# Recognition of a Flagellar Export Chaperone Surface: An Antibody Fv on FliS

The target is the flagellar protein FliS, from bacteria.

Target sequence: MQNYTTLNNRRPNMNPYLVKDILEATQQQLVIKLYDLAIVSCKKHELRKTNNAIQALIDALNFEEENASQIATGLFKLYKYCQDQMRNSNYPIVVRILSELRESWVSVFNNN

Starting binder, an antibody Fv (heavy-chain and light-chain variable domains, each numbered sequentially as shown): VH: QVQLQQPGAELVKPGASVKLSCKASGYTFTKYNIHWVKQRPGRGLEWIGRIYPKSGSTAYNEKFKSKATLQVDKPSSTAYMQLSSLTSEDSAVYYCARGASPSNFALGYWGQGTTLTVSS VL: QAVVTQESALTTSPGETVTLTCRSSTGAVTDFHFPNWVQEKPDHLFTGLIGGTSKRLPGVPARFSGSLIGDKAALTITGGQTEDEAIYFCALWYDKVHVFGGGTKLTVL

In silico complex, binder last:
């Protein structure tokens, strides 16, 4: 079993120049709403709603852009970890991870 | 609709080079990697490499690093693979392929393949 | 260098369920290998079926599903049809490179 505590300390470095390379173009404006949906539903212990919102975040990743593929891979690992933690009823760690990532996206979007 | 158009056949002599083409249409060419795959009877599929058309960045299977060179021409939405120092081992069908989505690595869209025959 | 292994051939009958597997020489197959499945029909007709372990591509019939079973990736055809007779390849991603399996020839009798 992998040590999932190291995932909490390995936040991907999100760069404004790479935002649209990390995300499919039409998904950028929805990303904050998806985080909020996932966080709210996780606080309500709603497994299906939370993991569906996280799945939408996964489906918005772009692995094909080379300069951002390592960042997209890091996000994918954190999202899959969150989905697994939901299945184990470990809600606080999911809220913490998603909230930290949300803040990083907000910072990137505000630098426009 | 996504289409990848390849010539059906190429006949070349040993020792020569050839440049195989893959013309893309139906999508934004610069957004997706183009992959190249070799098929010989009884040997399955071998991934050769990929190129990202936006930047020209490449990655190669180590087996093909000295054999294949991947290039793109953005204005014509065309990917190319040059194969050098051809031998009979290079006779195969060569496909270009594009992902179905950037998020899942599926090779959903394939060209019809170019049959390369290296014959003395 | 990683090797991806598939059954060389499998036989099934119309209406039956068959499962094809995909094994990695490096250990257990996980979502981080992004298992994907491609169908080859006669005259070199290749069609993508599944990506990201289980994501069915547009236009792919619902009888095709992807999963992880034990240490392997799996493609399951539930209620197989005669048109499903084909060669099926899996591919796994290893840090910027793709490795194909040898392909499974599925015969539907």
């Amino acid at each position: 079993m992998q040590n999932y505590t190291t995932l909490n300390n390995r936040r991907p470095n999100m760069n404004p120049y790479l935002v649209k390379d990390i995300l499919e173009a039409t998904q950028q404006q929805l990303v904050i709403k998806l985080y909020d949906l996932a966080i709210v539903s996780c606080k309500k212990h709603e497994l299906r709603k939370t993991n569906n919102a996280i799945q939408a975040l996964i489906d918005a990743l772009n692995f094909e852009e080379e300069n951002a593929s390592q960042i997209a891979t890091g996000l994918f690992k954190l999202y899959k970890y969150c989905q697994d933690q939901m299945r184990n009823s470990n809600y606080p760690i999911v809220v913490r991870i998603l909230s930290e990532l949300r803040e990083s996206w907000v910072s990137v979007f505000n630098n426009n | 609709q996504v289409q990848l158009q390849q010539p059906g056949a190429e006949l070349v002599k040993p020792g020569a080079s050839v440049k195989l083409s893959c013309k893309a249409s139906g999508y934004t060419f610069t957004k997706y990697n183009i992959h190249w795959v070799k098929q010989r009877p009884g040997r399955g599929l071998e991934w050769i490499g990929r190129i990202y058309p936006k930047s020209g960045s490449t990655a190669y299977n180590e087996k093909f690093k000295s054999k294949a060179t991947l290039q793109v021409d953005k204005p014509s939405s065309t990917a190319y693979m040059q194969l050098s120092s051809l031998t009979s081992e290079d006779s195969a069908v060569y496909y270009c392929a594009r992902g179905a989505s950037p998020s899942n690595f599926a090779l959903g869209y394939w060209g019809q393949g170019t049959t390369l025959t290296v014959s003395s | 260098q990683a090797v991806v292994t598939q059954e060389s051939a499998l036989t099934t009958s119309p209406g039956e369920t068959v499962t094809l597997t995909c094994r990695s020489s490096t250990g257990a197959v996980t979502d981080f290998h992004f298992p994907n499945w491609v169908q080859e029909k006669p005259d070199h007709l290749f069609t993508g079926l599944i990506g990201g372990t289980s994501k069915r591509l547009p236009g792919v019939p619902a009888r095709f599903s992807g999963s992880l079973i034990g240490d392997k990736a799996a493609l399951t055809i539930t209620g197989g049809q005669t048109e499903d007779e084909a060669i099926y390849f899996c591919a796994l991603w290893y840090d910027k490179v793709h490795v194909f399996g040898g392909g499974t020839k599925l015969t539907v009798l």

The structures and the judgments of binding drawn from their interfaces are all computed, not measured.

## The acidic loop and the neighboring helix

The first round combines heavy-chain Tyr52Arg + heavy-chain Ser57Arg + light-chain Phe34Tyr. Binding of this binder to FliS, given these mutations, is predicted to drop sharply, and the incumbent stays. In the incumbent, Tyr52 and Ser57, both in heavy-chain CDR2, hydrogen-bond to the target's Glu65 and Glu66, while Phe34 in light-chain CDR1 rests on the target's Phe63 and Phe76. The variant has no reliably modelled placement, so its new contacts cannot be read. Arginine's positive charge should suit glutamate, so charge matching alone is probably not enough here; the three mutations cannot be separated.

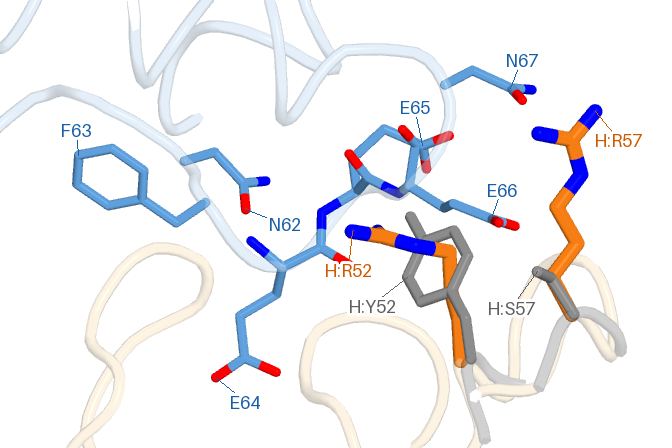
Heavy-chain Tyr52Arg + Ser57Arg, laid onto the earlier design's pose, with the old side chains gray, the new ones orange and target residues Asn62 to Asn67 blue. Dashes in these pictures mark polar contacts in a single prediction; the text counts only contacts that most of the models share.

The next round takes heavy-chain Arg50Val + heavy-chain Ser101Leu + light-chain Asp31Asn. Taken together, these mutations appear, in the prediction, to disfavor binding strongly, and the incumbent is kept. Arg50, in heavy-chain CDR2, only grazes the target's Glu66, and Ser101, in heavy-chain CDR3, lies at the edge of Glu24 and Glu64. Asp31, in light-chain CDR1, does more: it touches Phe76 and Lys80 and forms a salt bridge with Lys80. Asparagine carries no charge and cannot keep that salt bridge, which may contribute to the loss, though the model offers no dependable pose to confirm it.

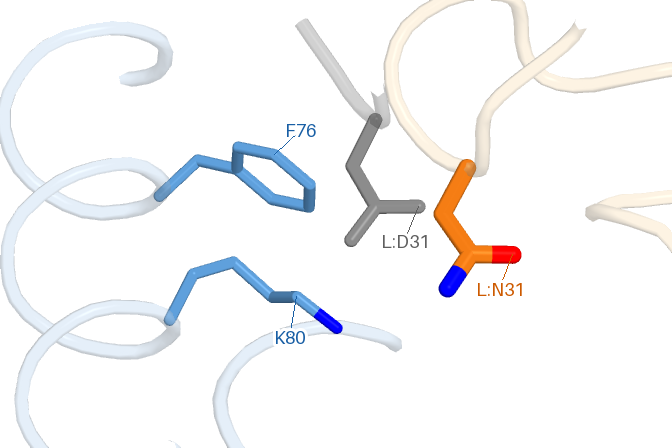
Light-chain Asp31Asn beside target residues Phe76 and Lys80.

Another round joins heavy-chain Asn33Phe + heavy-chain Arg50His + heavy-chain Gly99Phe. On this prediction, the trio would make binding much weaker, so the incumbent is unchanged. Asn33, in heavy-chain CDR1, is closely engaged with the target's Glu64, through a hydrogen bond from its backbone, another hydrogen bond and direct contact. Arg50 and Gly99, the latter in heavy-chain CDR3, make only marginal contact with Glu66 and Glu64. Phenylalanine's side chain cannot hydrogen-bond, so it is a likely poor match for Glu64, but the variant's pose is too uncertain to show which change matters most.

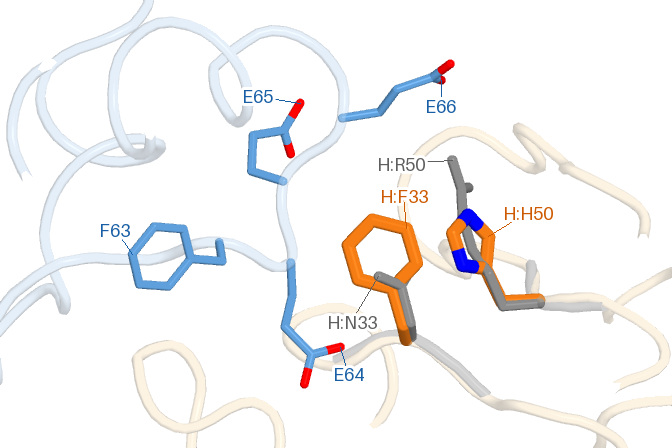
Heavy-chain Asn33Phe + Arg50His, laid onto the earlier design's pose, with target residues Phe63, Glu64, Glu65 and Glu66.

## The CDR3 loops and heavy-chain CDR1

Here heavy-chain Ala100Pro is examined by itself. Binding to the target is predicted to be greatly diminished by it, and the incumbent remains. Ala100 sits in heavy-chain CDR3 and has no lasting contact with FliS, so no lost contact accounts for the result. Proline is more rigid than alanine, and a shift in the loop's shape is one possible reason; the variant's placement is too unsure to test it.

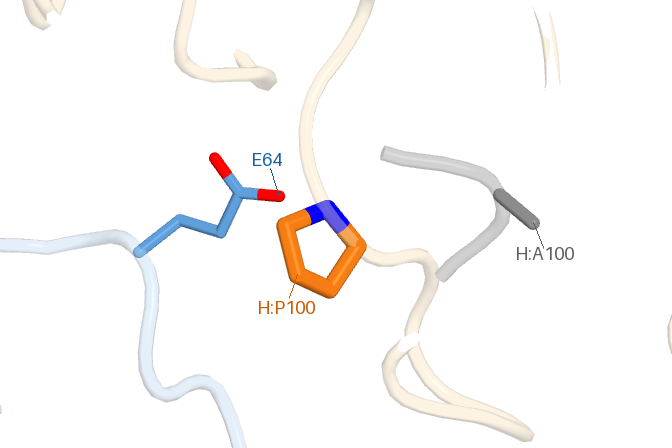
Heavy-chain Ala100Pro, laid onto the earlier design's pose, near target residue Glu64.

The following round tests heavy-chain Asn33Ser alone. Provided this mutation is present, the binder's hold on the target is predicted to tighten, and the variant becomes the incumbent. The CDR1 asparagine held Glu64 by two hydrogen bonds and direct contact; serine keeps just one hydrogen bond. Meanwhile Lys54, in heavy-chain CDR2, comes to rest against the target's Glu65. Serine is small yet still polar, which may be why it is tolerated, but a shorter list of contacts at this position does not itself explain an improvement.

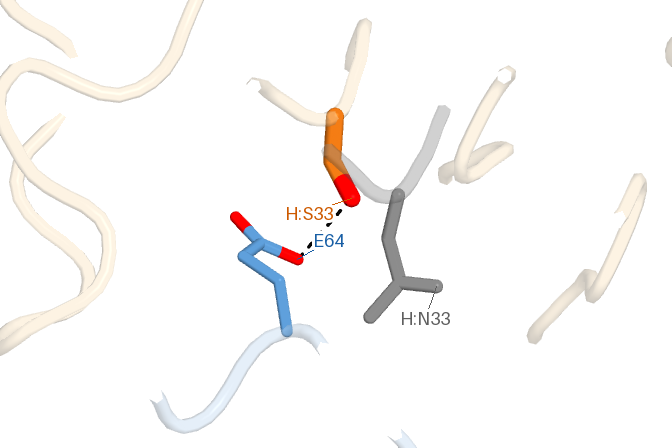
Heavy-chain Asn33Ser at target residue Glu64.

Next comes light-chain Lys96Gly, again alone. As far as binding the target goes, this mutation is predicted to be strongly detrimental, and the Ser33 design stays in place. Lys96 belongs to light-chain CDR3 and makes no lasting contact with FliS. The contacts therefore leave the loss unexplained. Glycine removes the whole side chain and adds flexibility, so an indirect effect on the loop is conceivable, but the variant has no trustworthy pose.

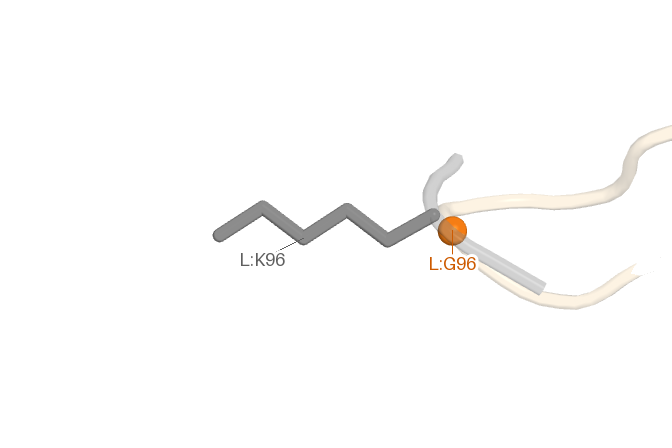
Light-chain Lys96Gly, laid onto the earlier design's pose, with no target residue close enough to be drawn.

## Glu64 and the light-chain contact with the helix

This round brings together heavy-chain Ser33Asn + heavy-chain Gly99Ala + light-chain Phe32Met. Binding of this binder to FliS, given all three, is predicted to rise, and the variant becomes the incumbent. Asparagine returns to position 33 and hydrogen-bonds to Glu64 through its own backbone and to the target's backbone there, with a further hydrogen bond to the same residue. Ala99 grazes Glu64, and the neighboring heavy-chain Tyr32 now leans on it, while Lys54 gives up its contact with Glu65. In light-chain CDR1, Met32 keeps the contacts Phe32 had with the target's Phe76 and Lys77. Methionine is also nonpolar, which probably helps it stand in there, but the gain belongs to the set.

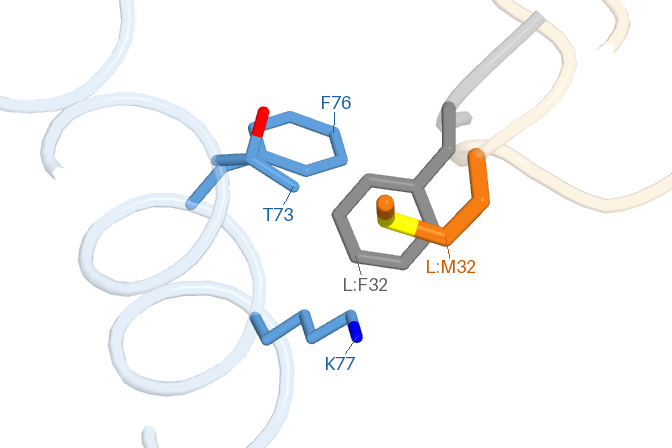
Light-chain Phe32Met against target residues Thr73, Phe76 and Lys77.

Heavy-chain Lys31Thr + heavy-chain Phe105Trp + light-chain Phe34Ser follow. Taken together, they appear, in the prediction, to disfavor binding strongly, and the incumbent holds its place. Lys31, in heavy-chain CDR1, is only at the fringe of Glu64. Phe105, in heavy-chain CDR3, sits against the target's Phe63, and light-chain Phe34 covers both Phe63 and Phe76. Serine is small and polar, so it likely gives up much of that nonpolar contact, although the model places the variant too uncertainly to divide the blame.

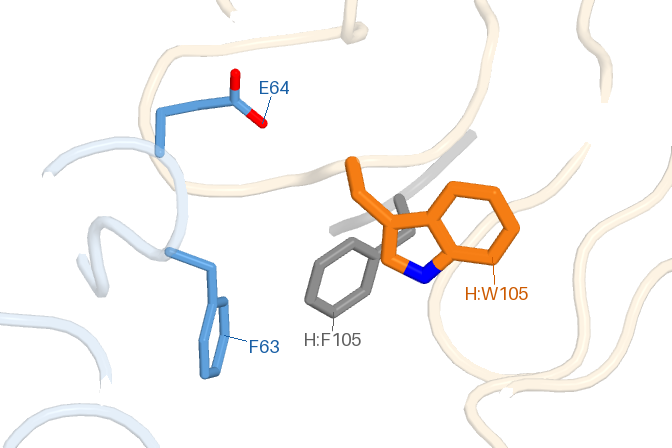
Heavy-chain Phe105Trp, laid onto the earlier design's pose, near target residues Phe63 and Glu64.

Now heavy-chain Tyr52His + heavy-chain Phe105Val + light-chain Lys55Asn are tried. On this prediction, the three would make binding much weaker, and the incumbent stays. Tyr52 had been touching Glu64, Glu65 and Glu66 and hydrogen-bonding to Glu65; His52 keeps only a hydrogen bond to the backbone of Glu64. Val105 still meets Phe63. In light-chain CDR2, Lys55 loses its salt bridge with the target's Asp59, as uncharged asparagine must. Heavy-chain Lys54 also loses one with Glu65, while Met32 gains contact with Thr73. The loss of several polar and charged contacts at once is a plausible cause.

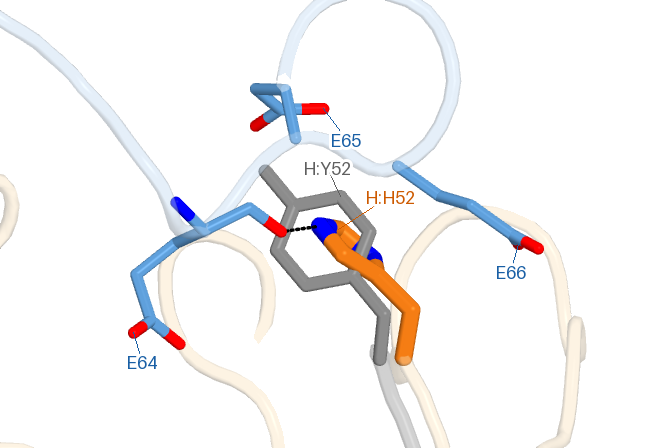
Heavy-chain Tyr52His, with the old binder laid onto the new pose, at target residues Glu64, Glu65 and Glu66.

A further round sets heavy-chain Tyr52Val + heavy-chain Ser57Ile + light-chain Phe34Met. Here the three are examined together. Binding to the target is predicted to be greatly diminished by them, and the incumbent is retained. Tyr52 and Ser57 supply hydrogen bonds to Glu65 and Glu66, and neither valine nor isoleucine has a side chain that can. Putting nonpolar groups beside glutamates is a likely handicap. Phe34Met swaps one nonpolar side chain for another, but its share is unknown, since the pose is unreliable.

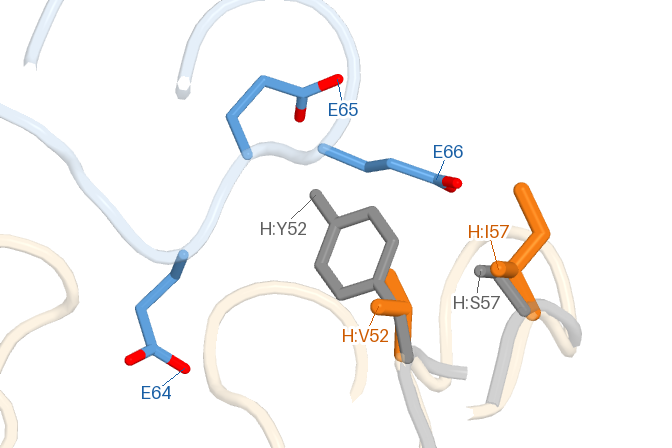
Heavy-chain Tyr52Val + Ser57Ile, laid onto the earlier design's pose, with target residues Glu64, Glu65 and Glu66.

## Salt bridges and the Phe63 contact

The next set is heavy-chain Tyr32Trp + light-chain Asp31Glu + light-chain Lys55Asn. Provided these are present, the binder's hold on the target is predicted to stay about the same, and the incumbent is not replaced. Trp32 still leans on Glu64. Glu31 keeps the negative charge and the salt bridge with the target's Lys80, as well as contact with Phe76. Asn55 loses the salt bridge with Asp59, while Met32 gains contact with Thr73. The preserved charge at position 31 probably helps; the lost Asp59 bridge is evidently bearable in this combination.

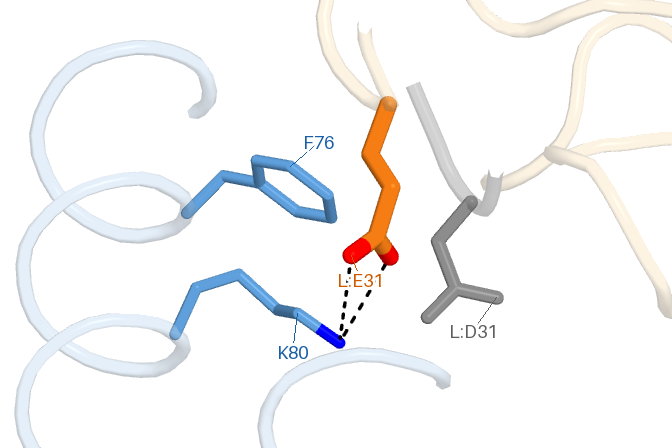
Light-chain Asp31Glu with target residues Phe76 and Lys80.

Heavy-chain Phe105Met is then tested alone. As far as binding the target goes, it is predicted to be roughly neutral, and the incumbent stays as it was. Phe105, in heavy-chain CDR3, rests on the target's Phe63, and Met105 does the same. Both side chains are large and nonpolar, which likely explains why one can replace the other.

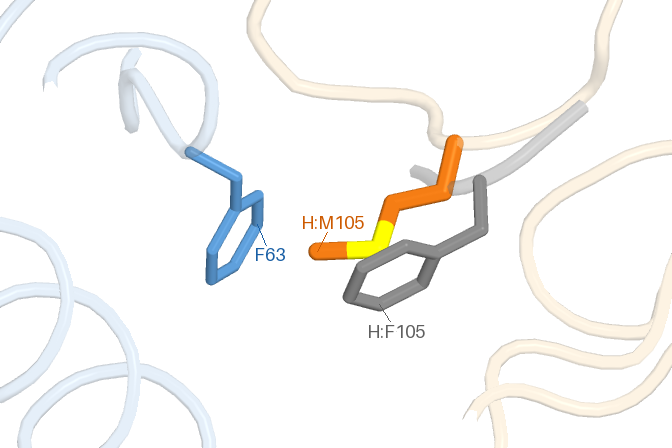
Heavy-chain Phe105Met against target residue Phe63.

Heavy-chain Lys31Ser + heavy-chain Lys54Gly + light-chain His33Asn come next. Binding of this binder to FliS, given these mutations, is predicted to drop sharply, and the incumbent is kept. Lys54, in heavy-chain CDR2, forms a salt bridge with Glu65; Lys31 is at the margin of Glu64; and His33, in light-chain CDR1, has no lasting contact. Two positive charges vanish near an acidic loop, a plausible cause, but without a dependable pose the three effects stay entangled.

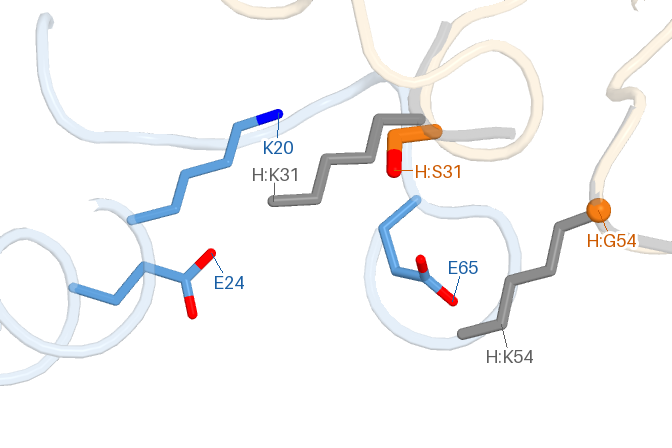
Heavy-chain Lys54Gly + Lys31Ser, laid onto the earlier design's pose, with target residues Lys20, Glu24 and Glu65.

## The heavy-chain CDR3 tip and its surroundings

In this round heavy-chain Ala100Pro + heavy-chain Phe105Met + light-chain Asp95Asn are combined. Taken together, they appear, in the prediction, to favor binding, and the variant becomes the incumbent. Met105 again covers Phe63. Pro100 and Asn95, the latter in light-chain CDR3, have no lasting contact with FliS, just like the residues they replace. The one new contact is Met32 with Thr73, which hardly accounts for the gain. Pro100 was sharply unfavorable alone in the starting design, so its effect appears to depend on its surroundings.

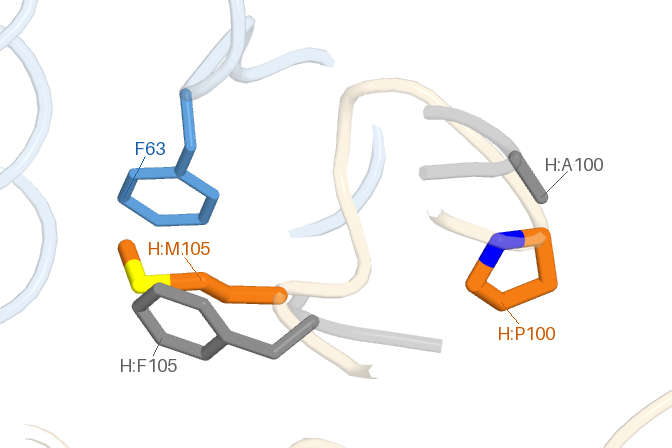
Heavy-chain Phe105Met + Ala100Pro near target residue Phe63.

From that design, heavy-chain Arg50Ile + heavy-chain Asn104Gly + heavy-chain Met105Tyr are introduced. On this prediction, they would make binding much weaker, and the incumbent remains. Arg50 skims Glu66, Asn104 skims Phe63, and Met105 rests fully on Phe63. Isoleucine removes a positive charge near Glu66, a possible contributor; the uncertain pose does not reveal how Tyr105 or Gly104 fares.

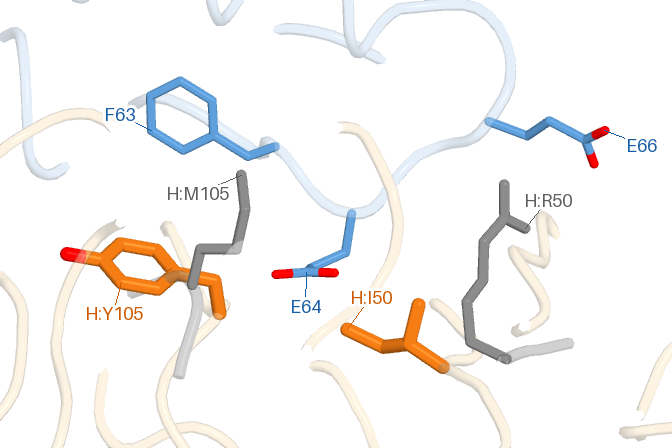
Heavy-chain Met105Tyr + Arg50Ile with target residues Phe63, Glu64 and Glu66.

Finally, heavy-chain Tyr52Phe + heavy-chain Ser55Gly + light-chain Phe34Asn are examined. Binding to the target is predicted to be diminished by them, and the incumbent stands. Phe52 still touches Glu64 and Glu65 but, lacking a hydroxyl group, loses the hydrogen bond to Glu65. Asn34 drops Phe34's contacts with Phe63, Thr73 and Phe76, and Met32 loses Thr73. Ser55, in heavy-chain CDR2, had no lasting contact to lose. Replacing a nonpolar side chain with a polar one at position 34 is a likely part of the cost.

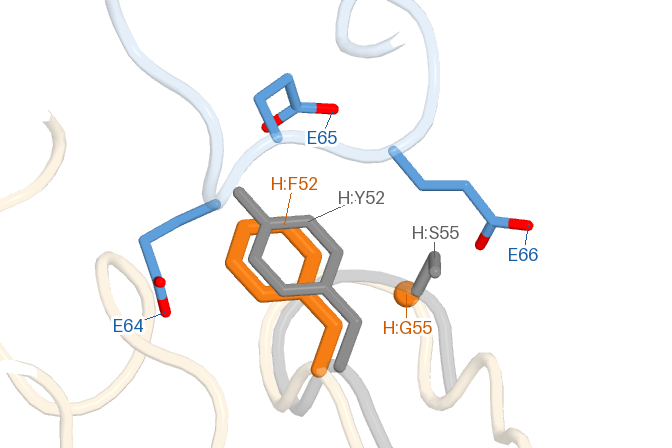
Heavy-chain Tyr52Phe + Ser55Gly with target residues Glu64, Glu65 and Glu66.

The overall best is therefore the design carrying heavy-chain Gly99Ala + Ala100Pro + Phe105Met and light-chain Phe32Met + Asp95Asn, with Asn33 as at the start. It is predicted to bind far better than the starting binder, though its modelled interface earns only moderate confidence.

Final binder: VH: QVQLQQPGAELVKPGASVKLSCKASGYTFTKYNIHWVKQRPGRGLEWIGRIYPKSGSTAYNEKFKSKATLQVDKPSSTAYMQLSSLTSEDSAVYYCARAPSPSNMALGYWGQGTTLTVSS VL: QAVVTQESALTTSPGETVTLTCRSSTGAVTDMHFPNWVQEKPDHLFTGLIGGTSKRLPGVPARFSGSLIGDKAALTITGGQTEDEAIYFCALWYNKVHVFGGGTKLTVL

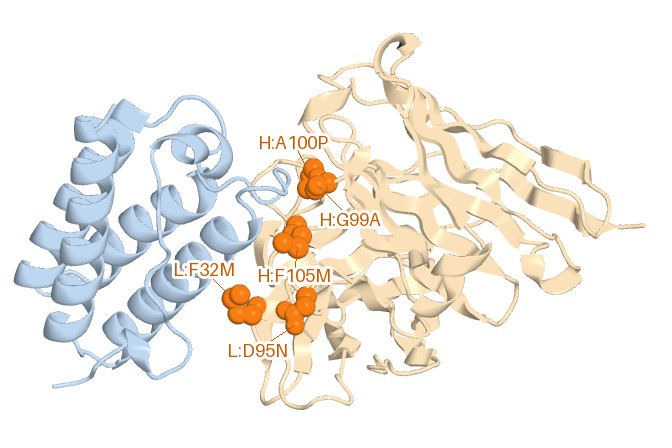
The whole final complex, target pale blue and binder pale orange, with side chains that differ from the start shown as orange spheres.

## What this target wants from a binder

The predictions favor a polar, partly positive heavy chain over the acidic loop Glu64 to Glu66. At position 33, a small hydrogen-bonding residue suits Glu64: serine and asparagine both appear in improved designs, while phenylalanine appears only in a much weaker one. Tyr52 combines contact with a hydrogen bond to Glu65, and every set that replaces it is predicted to be worse. Ser57 and Lys54 also look worth keeping, for Glu66 and for Asp21 and Glu65, though their replacements were never tested alone.

Around Phe63 and Phe76, the predictions favor nonpolar side chains. Methionine serves at heavy-chain 105 and light-chain 32. Phe34 is best left alone, since every set that changes it loses, even those with tyrosine or methionine. At light-chain 31, a negative charge suits Lys80; Lys55's bridge to Asp59 seems helpful but not essential.

What to avoid is nonpolar replacement beside the glutamates, loss of charge opposite Lys80, and casual change at positions that do not touch the target. Lys96Gly is predicted to be costly without any contact to explain it, and Ala100Pro changes from harmful alone to acceptable within a better set. Such positions are best judged in the design at hand.